Editing a minibinder against a Streptomyces DUF1877 protein

The target was a DUF1877 family protein from an unclassified Streptomyces.

Target sequence: MNVSLFPLPVQEVLSGFGWVVSRFQALRQDESAEVCDLGEDSGIVESFFARIEAGDVAKLAVSGGALLGDDGFGMVCSYLTVSQVREVSELLSYLDLRQVMGAAPEVLEGVIRGRIPEGYLDDLKSTLIDLWKIYETASRGDMCIVQIYEG

Starting binder sequence: RRRRRYLVIDLESYILQALAFLLRLFAQILSSSSSSSSSAEDTFERLVRFARFFARSIIERVREFARARR

The two are predicted to dock like this:
């Protein structure tokens, strides 16, 4: 299951699932930097946050927003309110990325097949930087964050 | 820039993560249903759709592991 996140003004979120999906597809077609692609690592990211006592607000950073809709085929969409985005952005601003990545052996034990691939941790770290960046952008712009789940 | 795909998560952990996600969705659907006039049939249809999403995700992961072994 892939998870992607992007900022969107509340007025566009209120336009509904169809509009939100069309915006996502356009942003992805353009390879926009506004889309944070967690790939299949959303659960691993949640586990990092759990290890550093980041709490339930940190889990919202990845998933768990209010359900907006689904296409009945393989896409589900949720979103965080402007106030939730501010809370998550503030929490992320306090996190030390070195401390977060330091939990990698414990987080990955028992959930990965085989050994950690070369480059995986560096790419995961880059993904976390991107995640922090989109929340900062959305918070600064008083926007929602949309969460797209694809199976 | 395209994210590199590593296929790092084993199948059991993938199923557990997908199940946890599905259960969160069910909780949201059931909570919304209790606060609205939604029919039980509509609620059931949403639950079934999301269960199918879960099942397809697992099936595709199994196929990916099979391809990776070749």
């Amino acid at each position: 299951m892939n998870v992607s996140l992007f900022p969107l003004p509340v007025q566009e979120v209120l336009s509904g699932f169809g509009w939100v999906v069309s915006r996502f597809q356009a942003l992805r077609q353009d390879e926009s930097a506004e889309v944070c692609d967690l790939g299949e690592d959303s659960g691993i990211v949640e586990s990092f946050f759990a290890r550093i006592e980041a709490g339930d607000v940190a889990k919202l950073a990845v998933s768990g927003g209010a359900l907006l809709g689904d296409d009945g085929f393989g896409m589900v969409c949720s979103y965080l309110t402007v106030s939730q985005v501010r809370e998550v952005s503030e929490l992320l601003s306090y996190l030390d990325l070195r401390q977060v990545m330091g939990a990698a052996p414990e987080v990955l034990e028992g959930v990965i097949r085989g050994r950690i691939p070369e480059g995986y941790l560096d790419d995961l770290k880059s993904t976390l930087i991107d995640l922090w960046k989109i929340y900062e952008t959305a918070s600064r712009g008083d926007m929602c964050i949309v969460q797209i789940y694809e199976g | 820039r395209r994210r590199r795909r590593y296929l790092v998560i084993d199948l059991e952990s993938y199923i557990l993560q997908a199940l946890a996600f599905l259960l969160r969705l069910f909780a949201q659907i059931l909570s919304s249903s209790s606060s609205s006039s939604s029919s039980a049939e509509d609620t059931f249809e949403r639950l079934v759709r999301f269960a199918r999403f879960f099942a397809r995700s697992i099936i595709e992961r199994v196929r990916e592991f099979a391809r990776a072994r070749r």

All structures and binding effects described here were predicted by computation rather than measured.

The first mutant, Y14R, replaced a binder tyrosine in helix 1 that hydrogen-bonded to the backbone of target Met1. Under this edit, the predicted interface became weaker, and the starting design stayed. Arg14 formed a salt bridge with target Glu40, which apparently did not repay the loss of contacts with target Met1, Gly110 and Arg113.

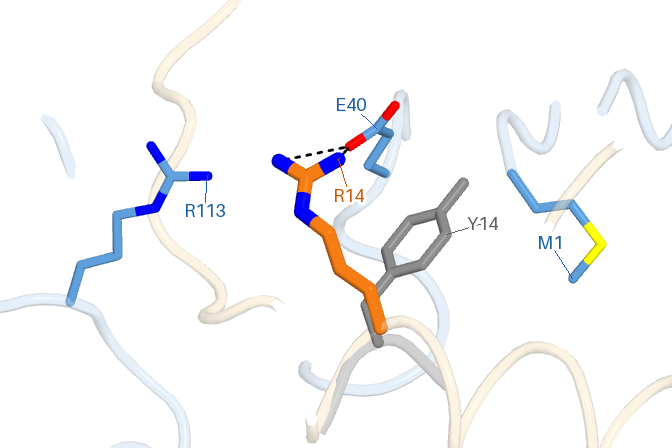
Y14R, with the old side chain gray, the new one orange, and target Met1, Glu40 and Arg113 blue. Each close-up shows one of several predicted models, with close polar atoms joined by dashes; the text goes by what most predictions agree on, which may be fewer bonds.

F65L changed a helix 2 residue that rested against target Arg113. It was a probable improvement and became the best design so far. Leu65 touched the same arginine, so the contacts did not explain the gain.

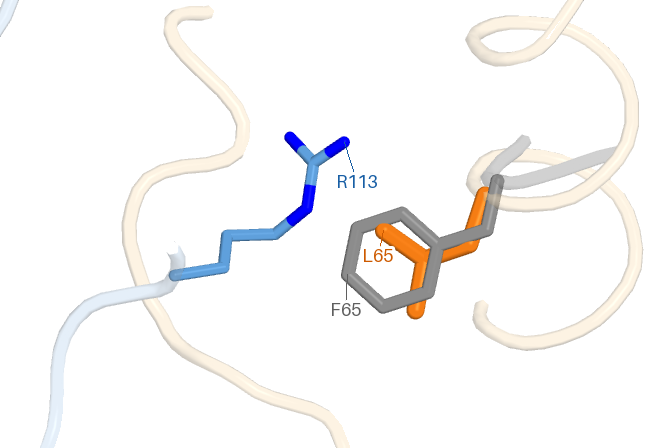
F65L beside target Arg113.

R3A removed an arginine from the binder's N-terminal loop that touched target Asp37, hydrogen-bonded to Leu38 and Thr127, and paired with Asp41. In predicted standing, it roughly matched the best design so far and was not kept. Ala3 made no lasting contact, suggesting that these polar interactions were worth little overall, perhaps because water competed for them.

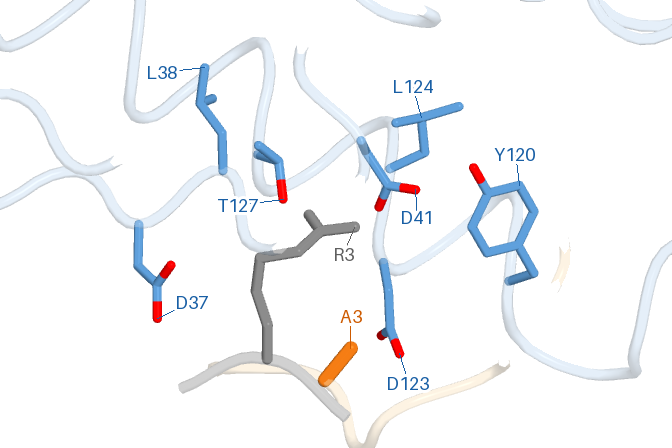
R3A near target Asp37, Leu38, Asp41 and Thr127.

R49K and R61H altered helix 2 arginines that formed salt bridges with target Asp70 and Glu40, respectively. Modelled binding moved downward, and both edits were dropped. Lys49 kept its bridge but left target Gly72, while His61 only grazed Glu40. The shorter, mostly neutral histidine was a plausible cause, though neither edit was tested alone.

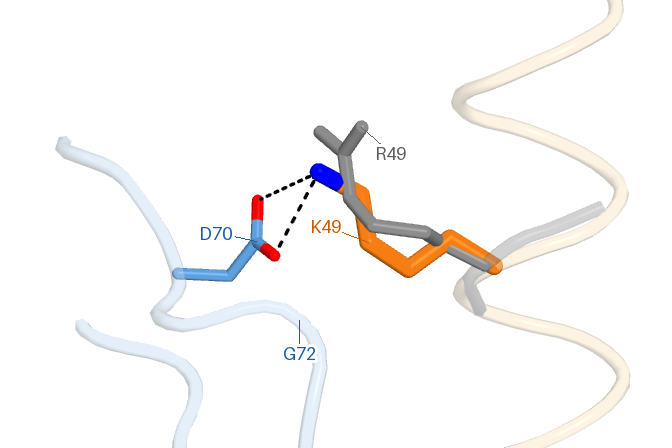
R49K beside target Asp70 and Gly72.

D10K reversed the charge of a binder loop residue that lay against target Val111 and Arg113 and shared a backbone hydrogen bond with Val111. Its affinity was estimated to be lower than that of the best design so far. Lys10 kept those contacts and added target Ile112, but binder Arg5 lost its bridge to target Glu40. A positive charge beside Arg113 may have been unfavorable.

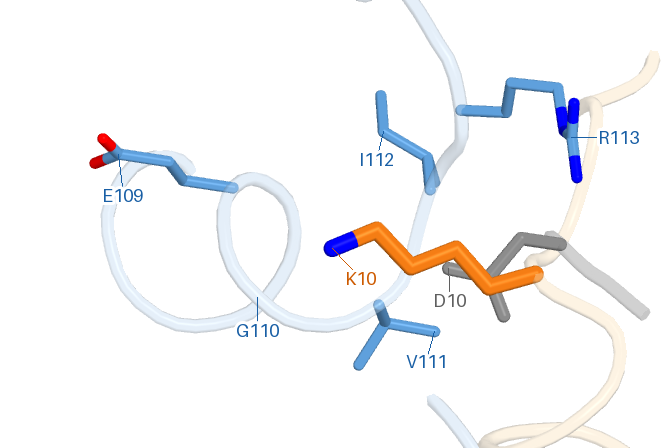
D10K along target residues Glu109 through Arg113.

D10L put a neutral side chain at the same site, beside target Val111 and Arg113. The predicted interface became neither stronger nor weaker, so Asp10 stayed. Leu10 preserved the backbone bond and also reached target Gly110 and Ile112. The position apparently did not require a negative charge.

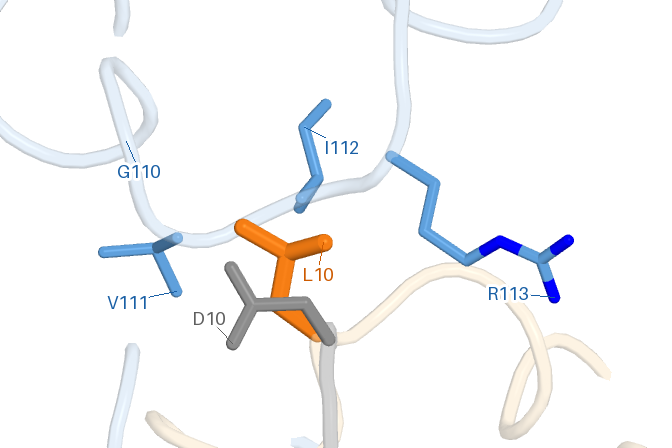
D10L with target Gly110, Val111, Ile112 and Arg113.

Y14E and F21L changed two helix 1 residues: Tyr14 bonded to target Met1, and Phe21 leaned on target Met1 and Tyr149. The pair was a probable impairment, and a large one. No reliable bound arrangement emerged, leaving no contacts to interpret and no way to divide the blame.

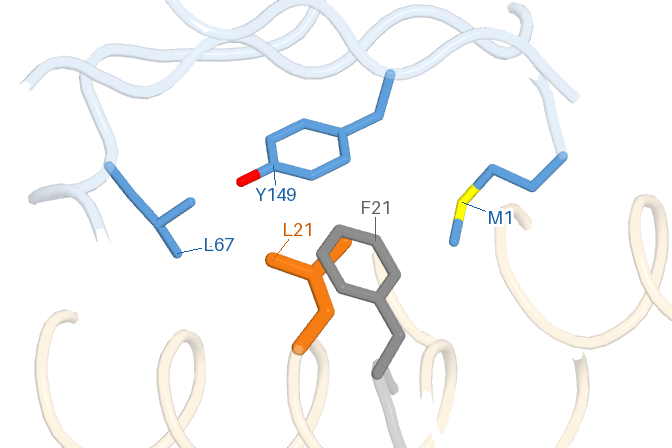
F21L with target Met1, Leu67 and Tyr149.

A18M and F50R replaced a helix 1 alanine that skimmed target Met1 and a helix 2 phenylalanine lying on target Leu67, Asp70 and Val76. The mutant was predicted to underperform the best design so far. Met18 settled against Met1, while Arg50 paired with Asp70 and bonded to the target backbone at Phe73 and Met75. Losing nonpolar contact with Leu67 and Val76 may have outweighed these gains, although the edits were not separated.

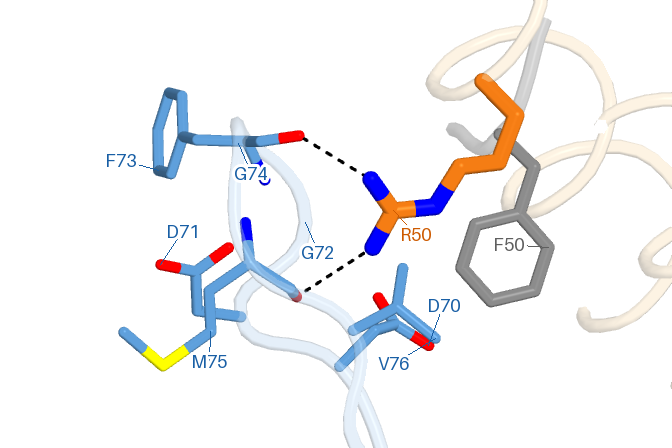
F50R along target residues Asp70 through Val76.

R1P changed the binder's first residue, which had no stable partner on the target. Modelled binding moved neither up nor down, and Arg1 stayed. Pro1 only brushed target Glu31 and Asp37, consistent with a loosely held chain end.

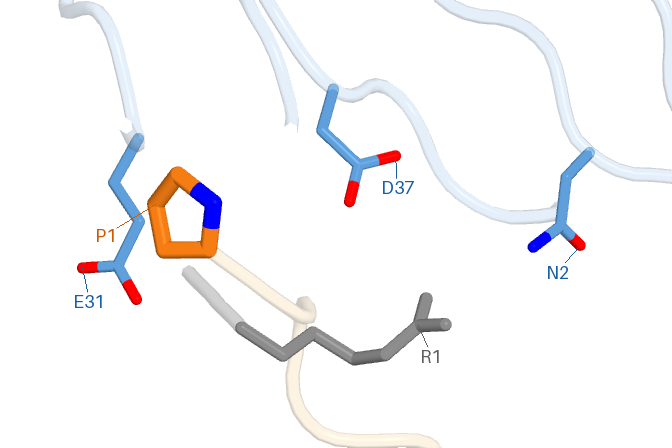
R1P near target Asn2, Glu31 and Asp37.

Q17A and F21Q altered helix 1, where Gln17 lightly touched target Gly43 and Phe21 met target Met1 and Tyr149. Estimated affinity was far lower than that of the best design so far. The binder could not be placed with confidence, so the contacts offered no explanation.

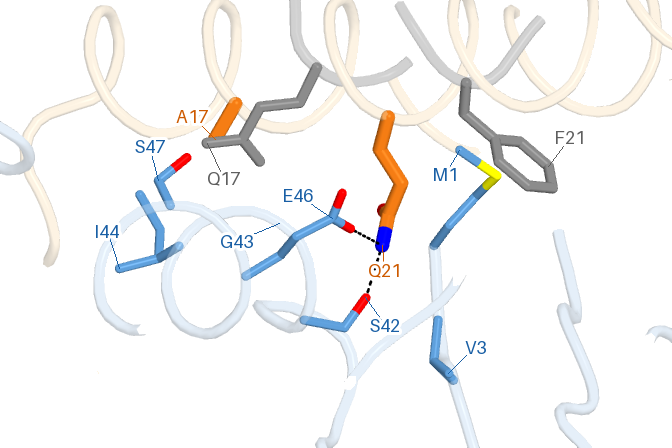
F21Q and Q17A near target Met1, Ser42, Gly43 and Glu46.

E64P removed a helix 2 glutamate that sat near the like charge of target Glu40. Under this edit, the predicted interface weakened. Pro64 made no persistent contact, and binder Leu65 lost its hold on target Arg113. Proline lacks the backbone hydrogen that a helix uses, so distortion probably cost more than relieving the repulsion gained.

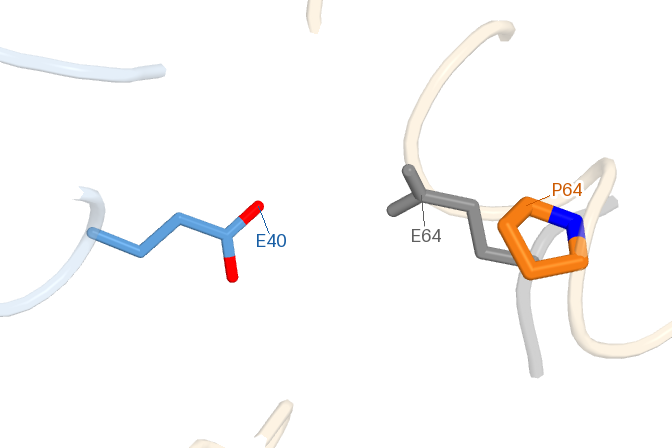
E64P near target Glu40.

Y6W and A18T came together. Tyr6, in the binder's loop, lay against target Pro117, Gly119, Tyr120 and Asp123, hydrogen-bonding to Gly119 and Asp123, while Ala18 scarcely reached target Met1. The mutant was predicted to outperform the best design so far, and both edits joined F65L. Trp6 kept the same neighbors and the Asp123 bond, Thr18 remained marginal, and binder Arg3 gained a salt bridge to Asp123. The larger ring may have covered this patch better, but neither edit could be credited alone.

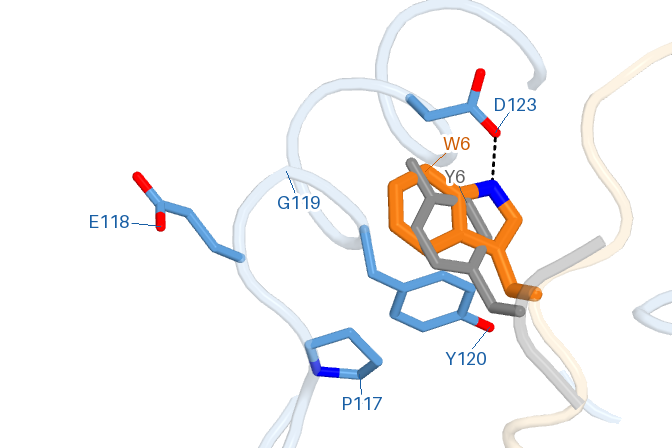
Y6W against target Pro117, Gly119, Tyr120 and Asp123.

R52N changed a helix 2 residue in faint contact with target Gly72. Computed binding stayed about level, and the edit was not kept. Asn52 had no regular partner, suggesting a peripheral position.

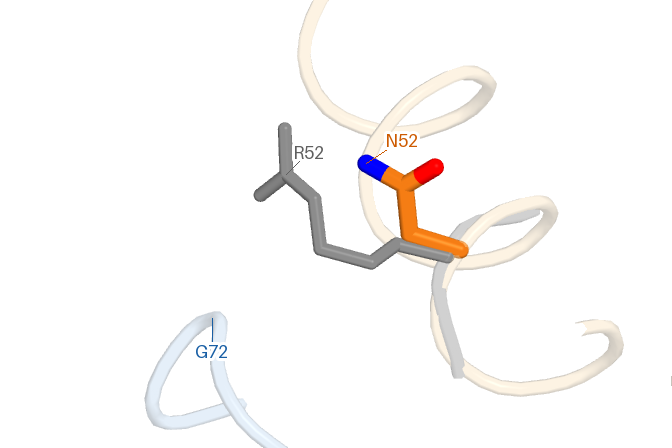
R52N near target Gly72.

R2Y replaced a binder loop arginine that pressed against the like-charged target Arg28. Estimated affinity was close to that of the best design so far, so Arg2 stayed. Tyr2 merely grazed target Asp37; losing both the repulsion and the packing may have been an even trade.

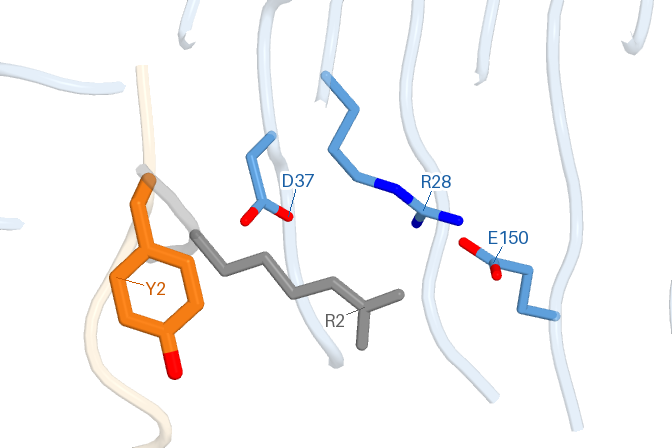
R2Y with target Arg28, Asp37 and Glu150.

F21Y and F50Q changed two binder phenylalanines, the first touching target Met1 and Tyr149, the second target Leu67, Asp70 and Val76. The pair was a probable impairment. Tyr21 kept its neighbors and added hydrogen bonds to target Ser42 and Glu46, but binder Arg24 lost its bridge to Glu46. Gln50 bonded to Asp70 and nearby target backbone. Like Arg50 earlier, it abandoned Leu67 and Val76, hinting that this patch preferred a nonpolar partner, though both mutants carried a second edit.

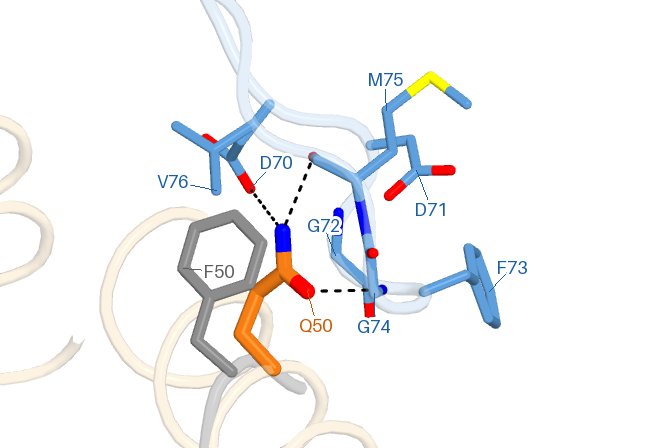
F50Q along target Asp70 through Val76, with the old binder laid onto the new pose.

R2L and Y14P replaced the binder arginine beside target Arg28 and the tyrosine touching target Met1 and Glu40. Modelled binding moved sharply downward, with no trustworthy bound structure. Proline may have disrupted helix 1. The edits were not separated, but every mutant lacking Tyr14 had fared worse.

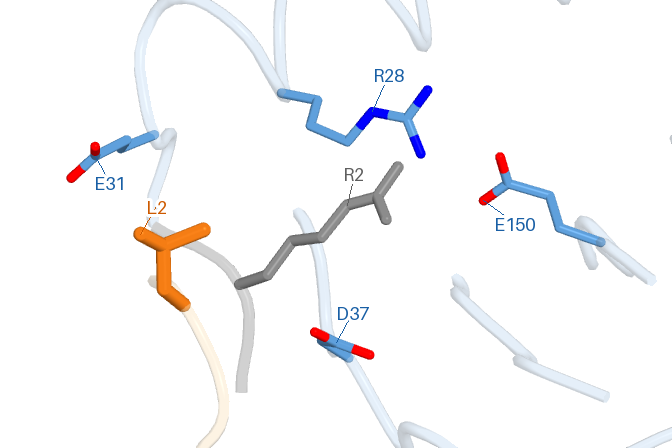
R2L with target Arg28, Glu31, Asp37 and Glu150.

F21Q was then tried alone, removing the binder ring that met target Met1 and Tyr149. Its affinity was estimated to be higher than that of the best design so far, and it was carried forward. Gln21 still touched Met1 and hydrogen-bonded to target Ser42 and Glu46, while binder Thr18 and Leu22 closed onto Met1. Tyr21 had found the same polar partners, but glutamine left the bridge from binder Arg24 intact, perhaps because it was slimmer. The earlier setback with Q17A therefore seemed to stem from losing Gln17, or from the combination.

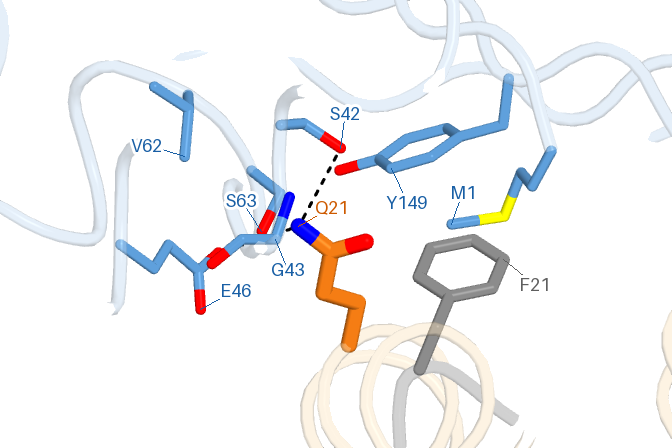
F21Q among target Met1, Ser42, Glu46 and Tyr149.

L25F and S32Q altered helix 1, where Leu25 rested on target Gly64 and Tyr149 and Ser32 had no steady partner. The pair was a probable wash and was not kept. Phe25 reached target Leu67, Val76 and Tyr149, and Gln32 brushed Leu67, but binder Gln21 lost its bond to target Ser42. Gains and losses may have cancelled.

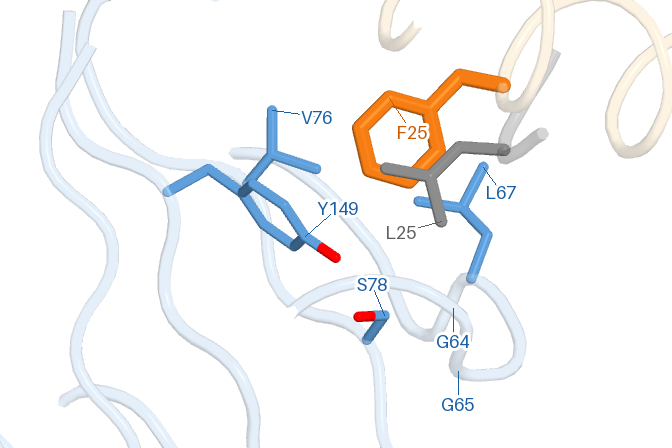
L25F near target Gly64, Leu67, Val76 and Tyr149.

V8A trimmed a binder loop valine that nestled among target Ile112, Pro117 and Tyr120 and shared a backbone hydrogen bond with Arg113. In predicted standing, it fell far below the best design so far. Ala8 kept the backbone bond but no longer reached Tyr120, and contacts shifted along the binder's N-terminal loop. Valine's branched side chain probably filled a nonpolar hollow and anchored that loop.

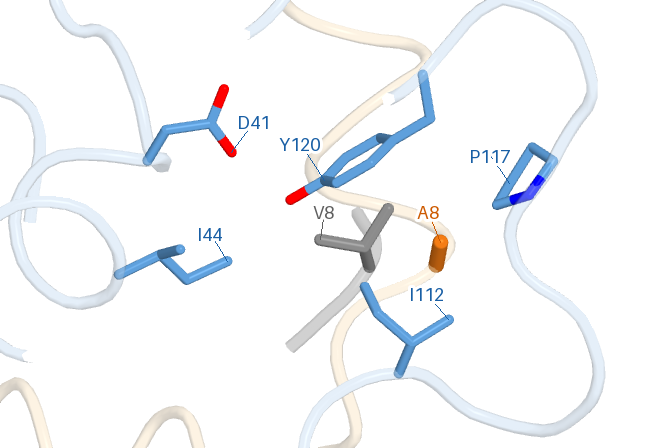
V8A among target Ile44, Ile112, Pro117 and Tyr120.

The best design overall carried Y6W, A18T, F21Q and F65L, and its predicted binding was far better than that of the starting design.

Final binder sequence: RRRRRWLVIDLESYILQTLAQLLRLFAQILSSSSSSSSSAEDTFERLVRFARFFARSIIERVRELARARR

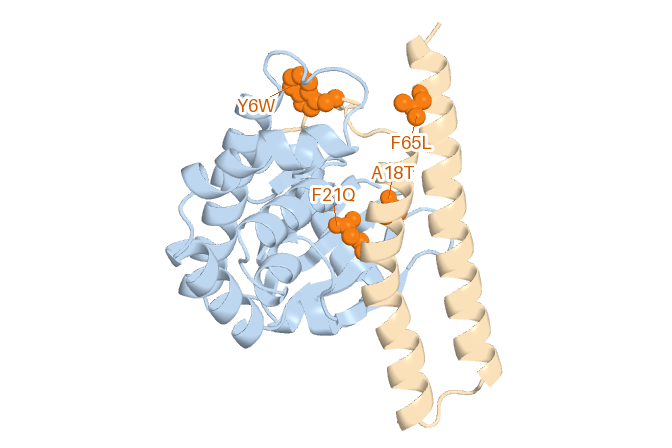
The final complex, with the target pale blue, the binder pale orange, and side chains that differ from the start as orange spheres.

The predictions favored a binder loop lying along target Val111 to Asp123, held by backbone hydrogen bonds, valine at position 8 and an aromatic ring at 6, where tryptophan arrived together with Thr18. In binder helix 1, they favored keeping Tyr14 and probably Gln17, with glutamine at 21 to bond to target Ser42 and Glu46. In helix 2, they favored leucine at 65 and, on the evidence of paired edits, phenylalanine at 50 over target Leu67 and Val76, with arginines at 49 and 61 facing target Asp70 and Glu40. Binder positions 1, 2, 3 and 52 each tolerated a lone replacement. The predictions argued against shrinking Val8, placing lysine at 10, putting proline in the helices, or trading the nonpolar contacts at 50 for polar ones.